User: I want to learn what makes a nanobody bind better to a HicA-family addiction module toxin, the toxic half of a bacterial toxin-antitoxin pair. The structures and outcomes here are all computed, not measured.
Target sequence: MPPRLTVREVIRLLETDGWYLVATKCSHRQYKHEIKAGRVTVAGKPSEEVAPGTPNSTLKQSGLKE
Starting nanobody: QVQLVESGGGLVQAGGSLRLSCAASGLTGPIKYAGWFRQAPGKEREFVAAIMWNDNTHYADSVKGRFTISRDNSKNTQYLQMNSLKPEDTAVYYCAADTSRVPRPFSRFKYWGQGTQVTVSS

Co-folded model of the target and the binder:
């Protein structure tokens, strides 16, 4: 896997798992899932790259990674 | 125009099995999110099962371990395998699907079938 993902790519991973957008404020997008508990926040503009650790922590929070 | 058609419903004895199918036609794109709901007389429609674009599956607690959702994208068809059926599974079963890249809550999927009756007798 590439060490750097864009915000758009992280959002796509969430979307393909059924996470839907419920709020956006100051480039912070909050997602919910109908079955999975909690919210996941993705910060930044879609074209921006995220730090290597950020995609991992977002994937962990969303249950897509342990 | 998009049409979802359920089949495979009917009368079955408790402990038996049924496999529901839902064939889609008229789509302008591939199905990304798919699911099954059911409604018993006098009750609200309830979620049964869903399969996500990434193929992750979700089930209502009442059917977990007994029902399995699957799909065949080459046929635009989704399935619900129902095992160990109980009288409380009696309901009209609806398939639902969405082709939108952006997901929405399952109850708001864009396309719905007309439903197929499943009756489980003791």
């Amino acid at each position: 896997m590439p060490p750097r993902l864009t915000v758009r790519e992280v959002i796509r991973l969430l979307e393909t798992d059924g996470w839907y957008l419920v709020a956006t404020k100051c480039s912070h997008r909050q997602y919910k899932h109908e079955i999975k508990a909690g919210r996941v926040t993705v910060a930044g503009k879609p074209s921006e790259e995220v730090a290597p650790g950020t995609p991992n922590s977002t994937l962990k929070q969303s249950g897509l990674k342990e | 125009q998009v049409q979802l058609v359920e089949s495979g419903g009917g009368l079955v004895q408790a402990g038996g099995s049924l496999r529901l199918s839902c064939a889609a036609s008229g789509l302008t794109g591939p199905i990304k999110y798919a699911g099954w709901f059911r409604q018993a007389p006098g009750k609200e429609r309830e979620f049964v099962a869903a399969i996500m674009w990434n193929d992750n599956t979700h089930y209502a607690d009442s059917v977990k371990g007994r029902f399995t959702i699957s799909r065949d994208n080459s046929k635009n068809t989704q399935y619900l395998q129902m095992n160990s059926l109980k009288p409380e599974d009696t309901a009209v079963y609806y398939c639902a699907a969405d082709t939108s890249r952006v997901p929405r809550p399952f109850s708001r999927f864009k396309y719905w079938g007309q439903g197929t009756q499943v009756t489980v007798s003791s």
Residues are numbered sequentially along each chain. How does the starting design sit?

Reply: Everything I describe is what a structure prediction model leads us to expect, and real binding may differ. In the modelled complex, all three binding loops (CDRs) reach the target. In CDR1, the side chain of Y33 hydrogen-bonds to the backbone of the target's E15. In CDR2, W53 and N54 pair backbone to backbone with target T16, N54 and N56 hydrogen-bond to target D17, M52 rests against D17, and H58 lies over target H33 and I35. In CDR3, R101 forms a salt bridge with target E15 but sits near the like-charged R12, P103 contacts E15, G18 and Y20, P105 touches Y20, and F106 covers E34 and I35 while its backbone hydrogen-bonds to E34. The framework residue F47 also touches I35.

User: Take the mutant Y33R+F106L. What happens when CDR1 gains a positive charge and CDR3 trades an aromatic ring for a smaller aliphatic chain?

Reply: It is predicted to weaken binding strongly, so the parent sequence stays as it was. Y33 had its hydrogen bond to E15's backbone, and F106 its cover over E34 and I35. In the mutant, the model can't place either residue with confidence. Losing the aromatic ring over I35 may contribute, but the two mutations came together, so neither can be blamed alone.

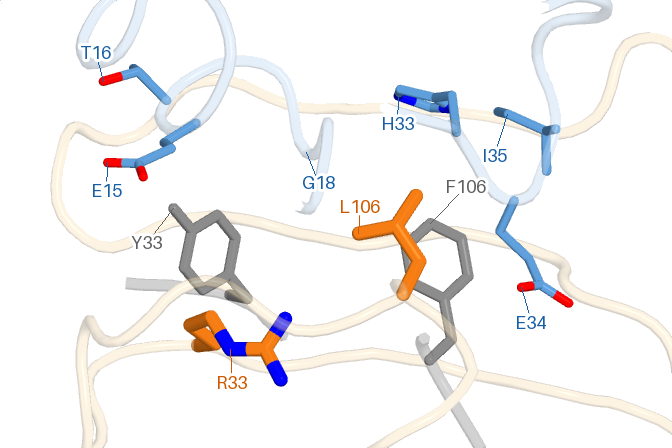
Y33R and F106L near target residues E15, T16, G18, H33, E34 and I35, with the old side chains in gray, the new ones in orange and the target in blue. Only one of the repeated predictions is pictured each time, with dashes for its possible hydrogen bonds; the description keeps to bonds found in a majority of the models.

User: Next is V102Y+P103A, two neighbours in CDR3. One side chain grows and the other shrinks. What is the effect?

Reply: This mutant is predicted to boost binding, and it becomes the parent sequence. Residue 102 has only marginal contact with target E15, as valine or as tyrosine. A103 still touches G18 and Y20 but gives up E15, and the contact from F47 to I35 and the salt bridge from R101 to E15 disappear too. The contact list gets shorter, so it doesn't explain the gain, and the pair can't be split on this evidence.

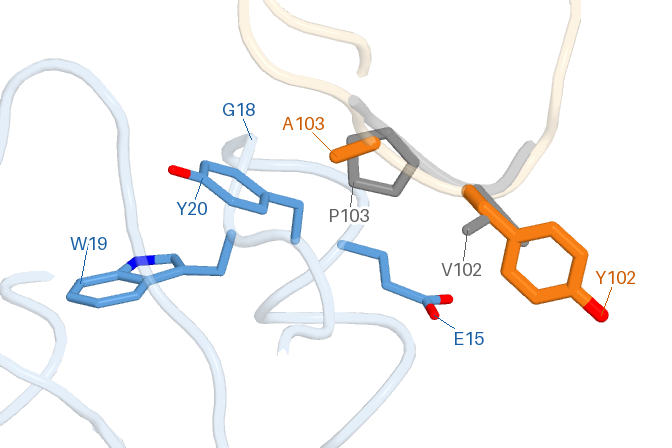
V102Y and P103A beside target residues E15, G18, W19 and Y20.

User: M52 in CDR2 rests against target D17. Does M52R, which puts a positive charge near that acid, help?

Reply: No, it is predicted to diminish binding by a large margin, and the parent sequence is kept. The uncharged methionine packed against D17, whereas the model finds no dependable placement for the arginine. Opposite charge alone evidently doesn't secure this spot; the arginine's greater length and charge may suit it poorly.

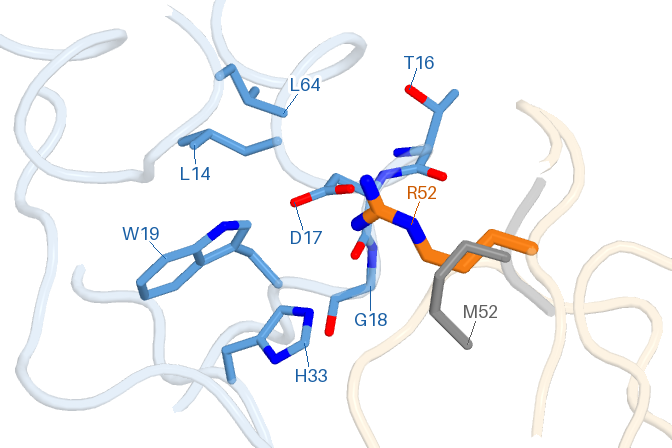
M52R, with the mutant laid onto the parent's pose, near target residues L14, T16, D17, G18, W19, H33 and L64.

User: In the current parent sequence, W53 touches target R12 as well as T16. What does W53Y do?

Reply: It is predicted to weaken binding, and the mutation isn't carried forward. Y53 keeps the backbone pairing with T16 and still packs there, but it no longer reaches R12. The smaller ring probably covers less of the target, which fits the loss.

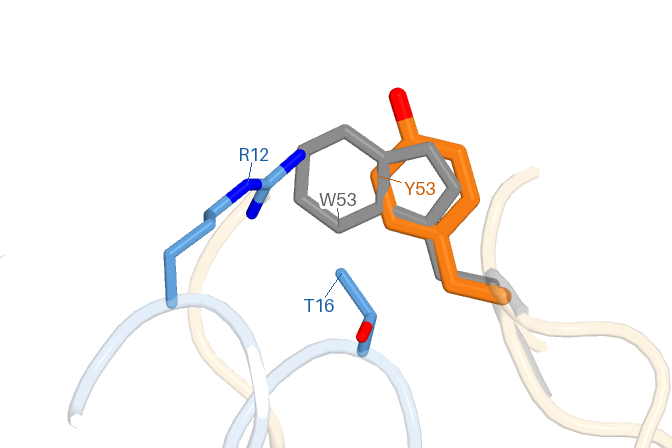
W53Y beside target residues R12 and T16.

User: F106 was changed earlier alongside Y33. What about F106V by itself?

Reply: Binding is predicted to weaken greatly, so F106 stays in the parent sequence. Phenylalanine lies over E34 and I35, and its backbone hydrogen-bonds to E34; with valine, the model has no trustworthy arrangement at this position. Valine is smaller and lacks the aromatic ring, so it likely can't fill the same space. Here the effect belongs to position 106 alone.

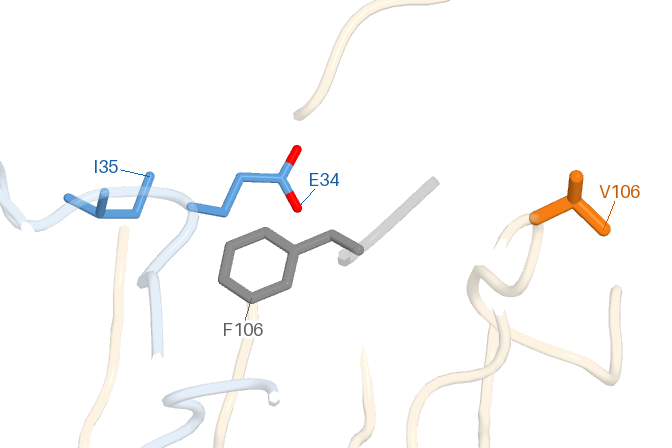
F106V, with the mutant laid onto the parent's pose, near target residues E34 and I35.

User: Now W53Y returns with a partner, as W53Y+H58Y. H58 sits over target H33 and I35. How does the double mutant do?

Reply: It is predicted to strengthen binding, and both mutations enter the parent sequence. Y53 again keeps T16 and loses R12. Y58 holds on to H33 and I35, adds packing on K36, and gains hydrogen bonds to D17 and K36. F47 touches I35 once more, and A103 regains E15. Since W53Y alone was unfavourable, the gain seems to depend on H58Y, probably because tyrosine combines a broad ring with a polar hydroxyl. H58Y wasn't tried alone, though.

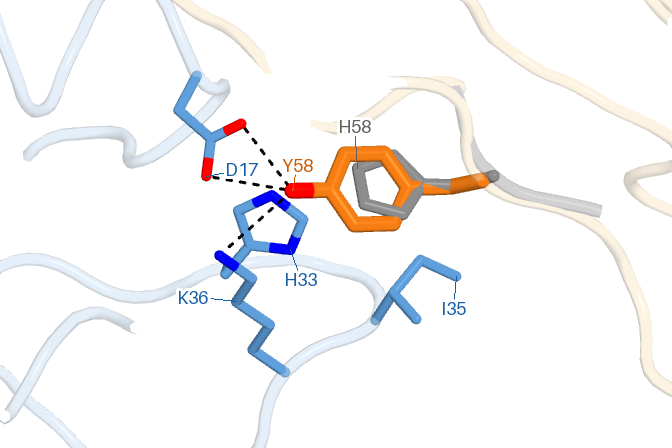
H58Y beside target residues D17, H33, I35 and K36.

User: Consider N56K+A103S. N56 hydrogen-bonds to target D17, and A103 packs on E15, G18 and Y20. What changes?

Reply: The mutant is predicted to diminish binding, so the parent sequence is unchanged. K56 loses the bond to D17, comes near the like-charged K36, and hydrogen-bonds to the backbone of G63 instead. S103 keeps all of alanine's packing and adds a hydrogen bond to G18's backbone. The charge clash at K56 is the likelier cause, but the mutations weren't separated.

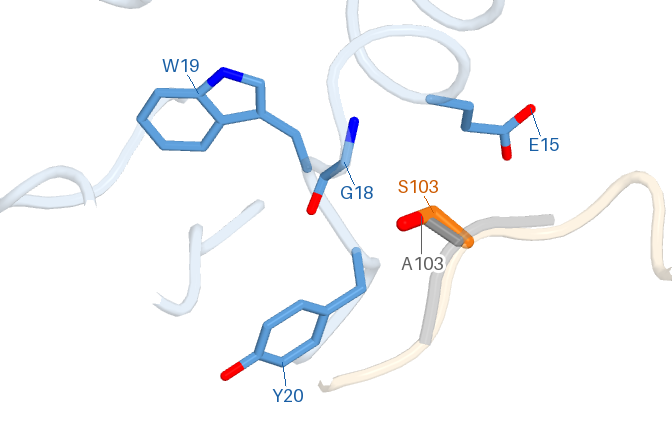
A103S beside target residues E15, G18, W19 and Y20.

User: Y58 now touches D17, H33, I35 and K36. Could Y58D make more of the positive charge on K36?

Reply: It is predicted to weaken binding severely, and Y58 remains. Tyrosine's packing and its hydrogen bonds to D17 and K36 give way to a residue the model can't position reliably. Aspartate has no ring to cover I35, and its negative charge is a poor match for D17, which probably outweighs any attraction to K36.

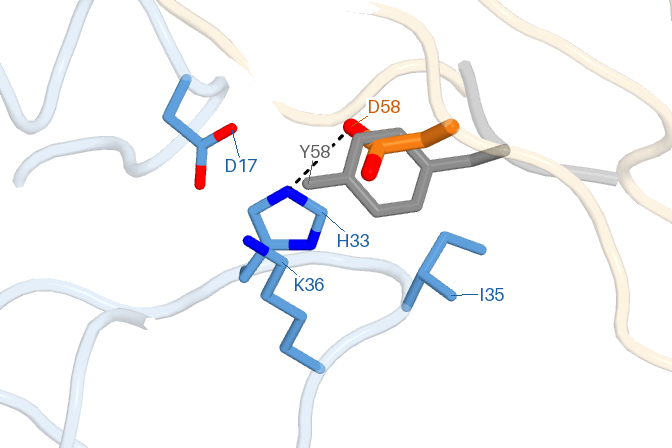
Y58D near target residues D17, H33, I35 and K36.

User: Glutamate is a longer acid. What does Y53F+Y58E do?

Reply: Binding is predicted to fall sharply, and neither mutation is kept. F53 retains both the backbone pairing and the packing on T16. E58 still touches H33 and I35 but loses D17 and K36 altogether, while M52 loses G18. The contacts point towards Y58E, and the acid's repulsion from D17 may again matter, though the two mutations were made together.

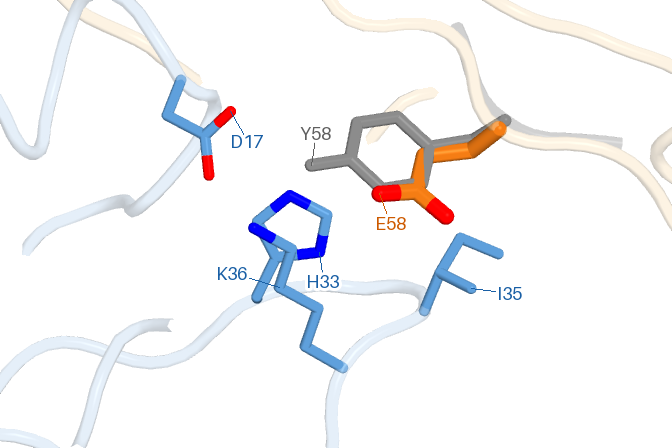
Y58E near target residues D17, H33, I35 and K36.

User: What of Y53F+N54Q, where N54 both pairs with T16 and hydrogen-bonds to D17?

Reply: It is predicted to diminish binding heavily, so the parent sequence stands. Neither residue is placed confidently any more. F53 kept its T16 contacts in the previous mutant, which makes N54Q the stronger suspect: glutamine has the same amide but a longer chain, and may not fit. That remains an inference, as N54Q wasn't tested alone.

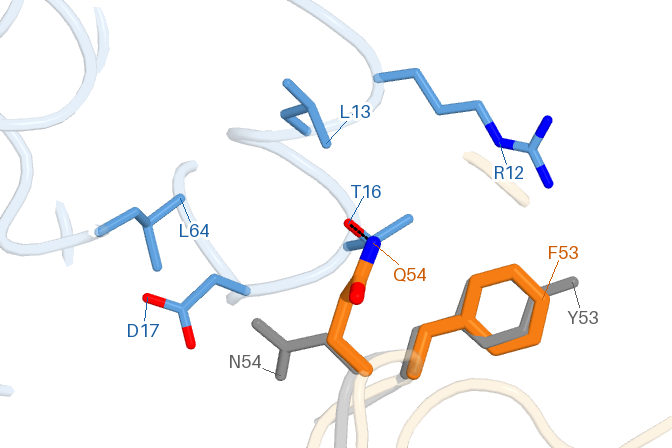
Y53F and N54Q near target residues R12, L13, T16, D17 and L64.

User: M52 now touches G18 as well as D17. Does M52R behave differently in this newer parent sequence?

Reply: It doesn't; M52R is again predicted to weaken binding by a wide margin, and methionine stays. Its packing on D17 and G18 is replaced by an uncertain placement. The same result in two backgrounds strengthens the inference that a long, charged side chain is unsuitable here.

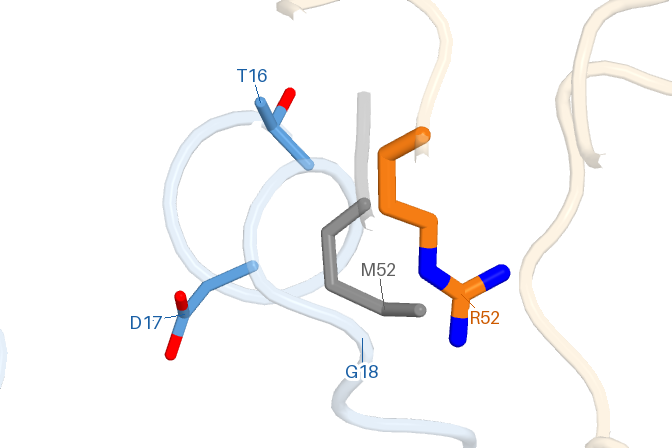
M52R near target residues T16, D17 and G18.

User: Suppose the side chain at 52 is small and polar instead, in M52S+P105V. P105 touches target Y20. What is the result?

Reply: The mutant is predicted to diminish binding greatly, and both parent residues are retained. The model gives no firm position for S52 or V105. Serine is much smaller than methionine and could leave D17 and G18 poorly covered, but P105V may contribute as much, because nothing separates the two.

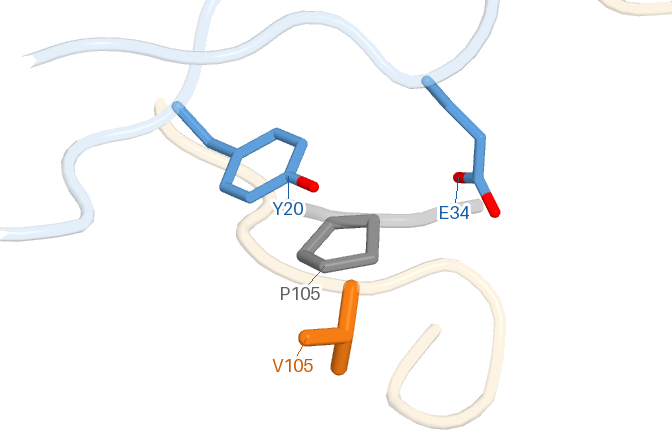
P105V, with the mutant laid onto the parent's pose, near target residues Y20 and E34.

User: Position 53 pairs with T16 through its backbone. Does the aromatic ring matter there, or will Y53T do?

Reply: Y53T is predicted to leave binding about the same, so the parent sequence keeps Y53. T53 preserves the backbone pairing and the packing on T16. Elsewhere, the binder's K32 comes close to the like-charged R12, and A103 loses E15. The backbone pairing doesn't depend on the ring, which may be why so little changes.

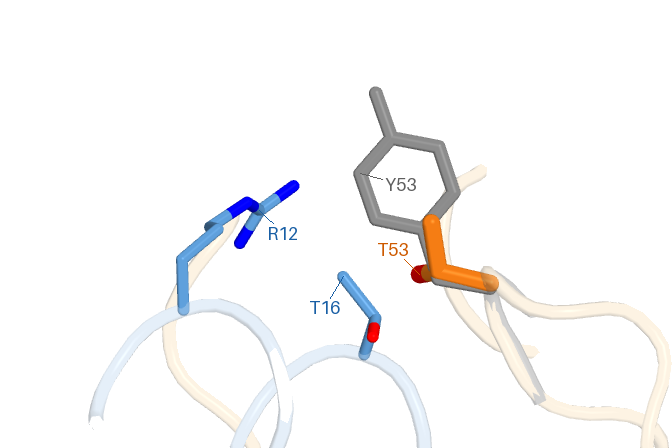
Y53T beside target residues R12 and T16.

User: Y102 has only marginal contact with target E15. What does Y102N do?

Reply: Its predicted binding is practically unchanged, and Y102 is kept. N102 has the same marginal contact with E15. A side chain that does so little at the interface can probably be exchanged at little cost.

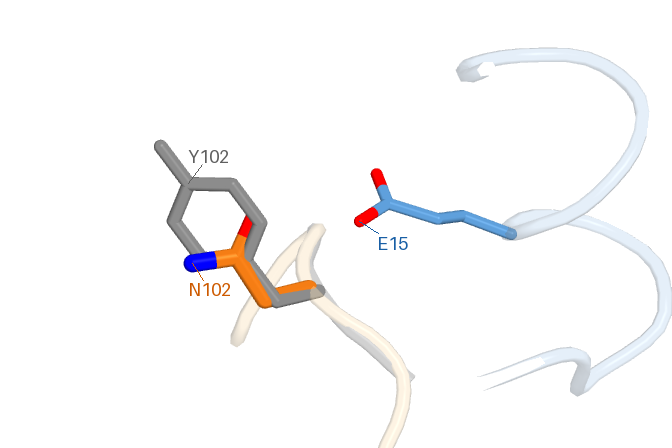
Y102N beside target residue E15.

User: Then Y33S+Y58Q, which replaces two tyrosines with polar, non-aromatic residues?

Reply: It is predicted to weaken binding drastically, and both tyrosines stay. The model loses its confident placement of each: Y33 with its hydrogen bond to E15's backbone, and Y58 with its contacts to D17, H33, I35 and K36. Polarity without an aromatic ring is probably not enough, but how the loss divides between the two is unknown.

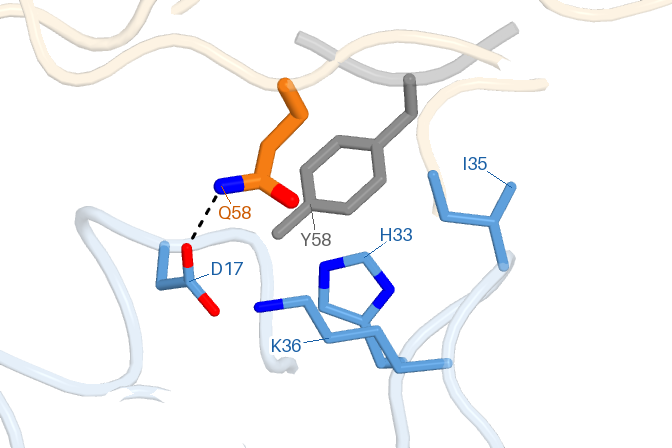
Y58Q near target residues D17, H33, I35 and K36.

User: What about Y33K+Y102L, with a positive charge in CDR1 facing target E15?

Reply: Binding is predicted to drop steeply, and the parent sequence is unchanged. Neither new residue has a confident position. Since Y102 had little contact and tolerated asparagine, Y33K is the likelier source. Charge may not replace what tyrosine does beside E15, though Y33K wasn't isolated.

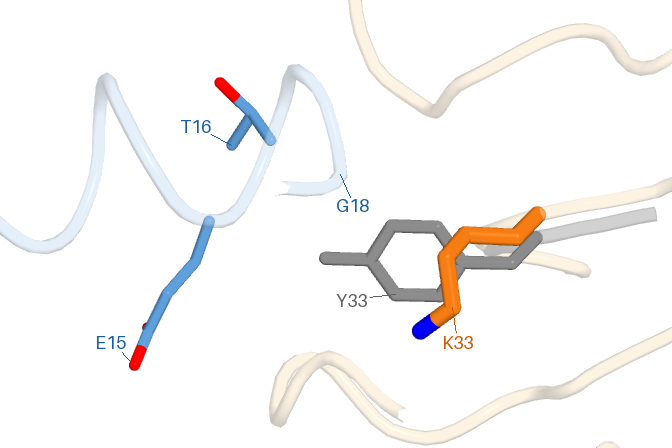
Y33K near target residues E15, T16 and G18.

User: An aromatic residue at 52 hasn't come up yet. How does M52Y+Y102N fare?

Reply: It is predicted to weaken binding, so M52 and Y102 remain. Y52 keeps D17 and G18 and even adds H33, while N102 is as marginal as before. Y102N made little difference alone, so M52Y is the probable cause. The contacts don't show why; extra contact doesn't guarantee a better design.

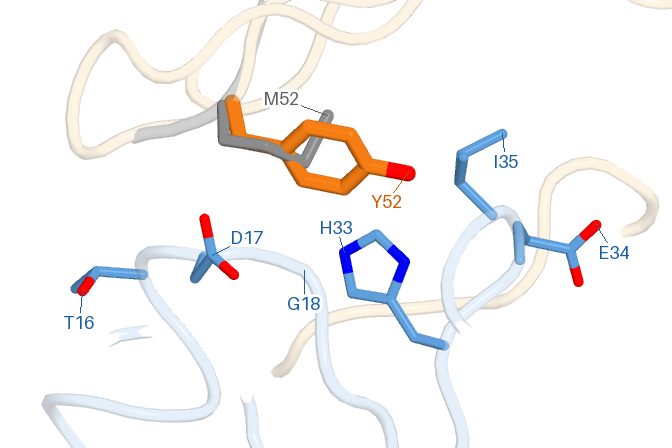
M52Y beside target residues T16, D17, G18, H33, E34 and I35.

User: F109 in CDR3 has no steady contact with the target. What does F109Y do?

Reply: It is predicted to boost binding, and it joins the parent sequence. Y109 has no steady target contact either, so the contacts can't account for the gain. An effect within the binder is possible, but nothing here demonstrates it.

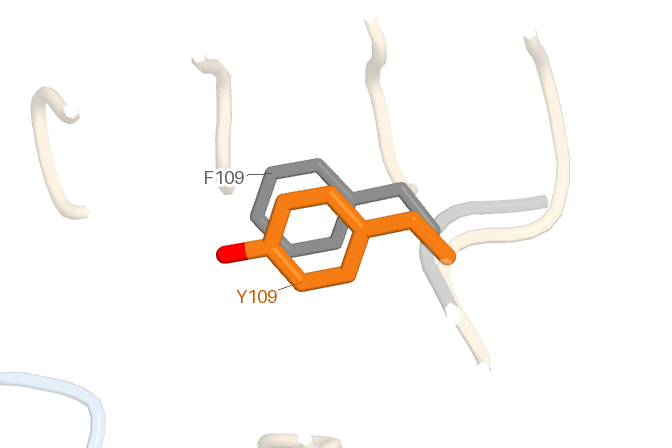
F109Y in CDR3, with no target residue close enough to be drawn.

User: Which sequence is the overall best, and how does it compare with the start?

Reply: It is this last parent sequence, carrying V102Y, P103A, W53Y, H58Y and F109Y. It is predicted to bind far better than the starting design, although the model is only moderately confident in its interface.
Final design: QVQLVESGGGLVQAGGSLRLSCAASGLTGPIKYAGWFRQAPGKEREFVAAIMYNDNTYYADSVKGRFTISRDNSKNTQYLQMNSLKPEDTAVYYCAADTSRYARPFSRYKYWGQGTQVTVSS

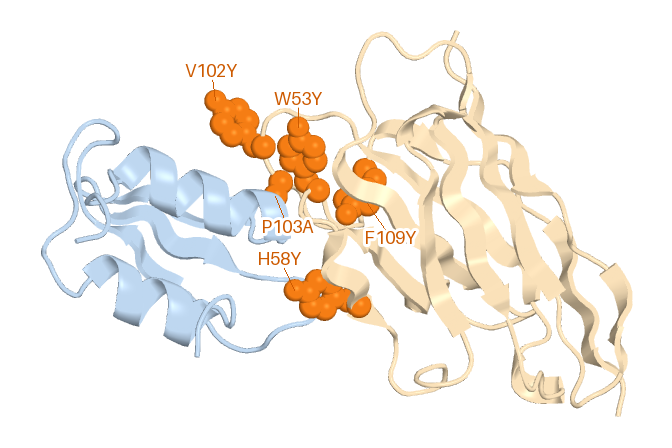
The whole final complex, with the target in pale blue, the binder in pale orange and the side chains that differ from the start as orange spheres.

User: So what does this target want from a binder?

Reply: The predictions favor a polar and aromatic CDR2 beside an aromatic anchor in CDR3. At 58, tyrosine does best, joining ring packing on H33, I35 and K36 to hydrogen bonds with D17 and K36; acids there go with large losses. At 106, phenylalanine over E34 and I35 is the clearest requirement, since valine alone costs a great deal. At 52, methionine against D17 and G18 is favored over arginine, and probably over serine and tyrosine, which were tried only in pairs.

N54 and N56 suit D17 as short, uncharged polar residues, and Y33 suits E15's backbone. Replacements at these three are all linked to losses, but always alongside another mutation, so their importance is likely rather than settled. Position 53 mainly needs its backbone pairing with T16: tyrosine and threonine perform alike, and tryptophan's advantage over tyrosine was seen only before H58Y. Small residues fit at 103 against G18 and Y20, and 102 is tolerant. The things to avoid are acids beside D17, a lysine near K36, and shrinking the aromatic residue over I35. F109Y is worth keeping on the prediction alone, with its reason left open.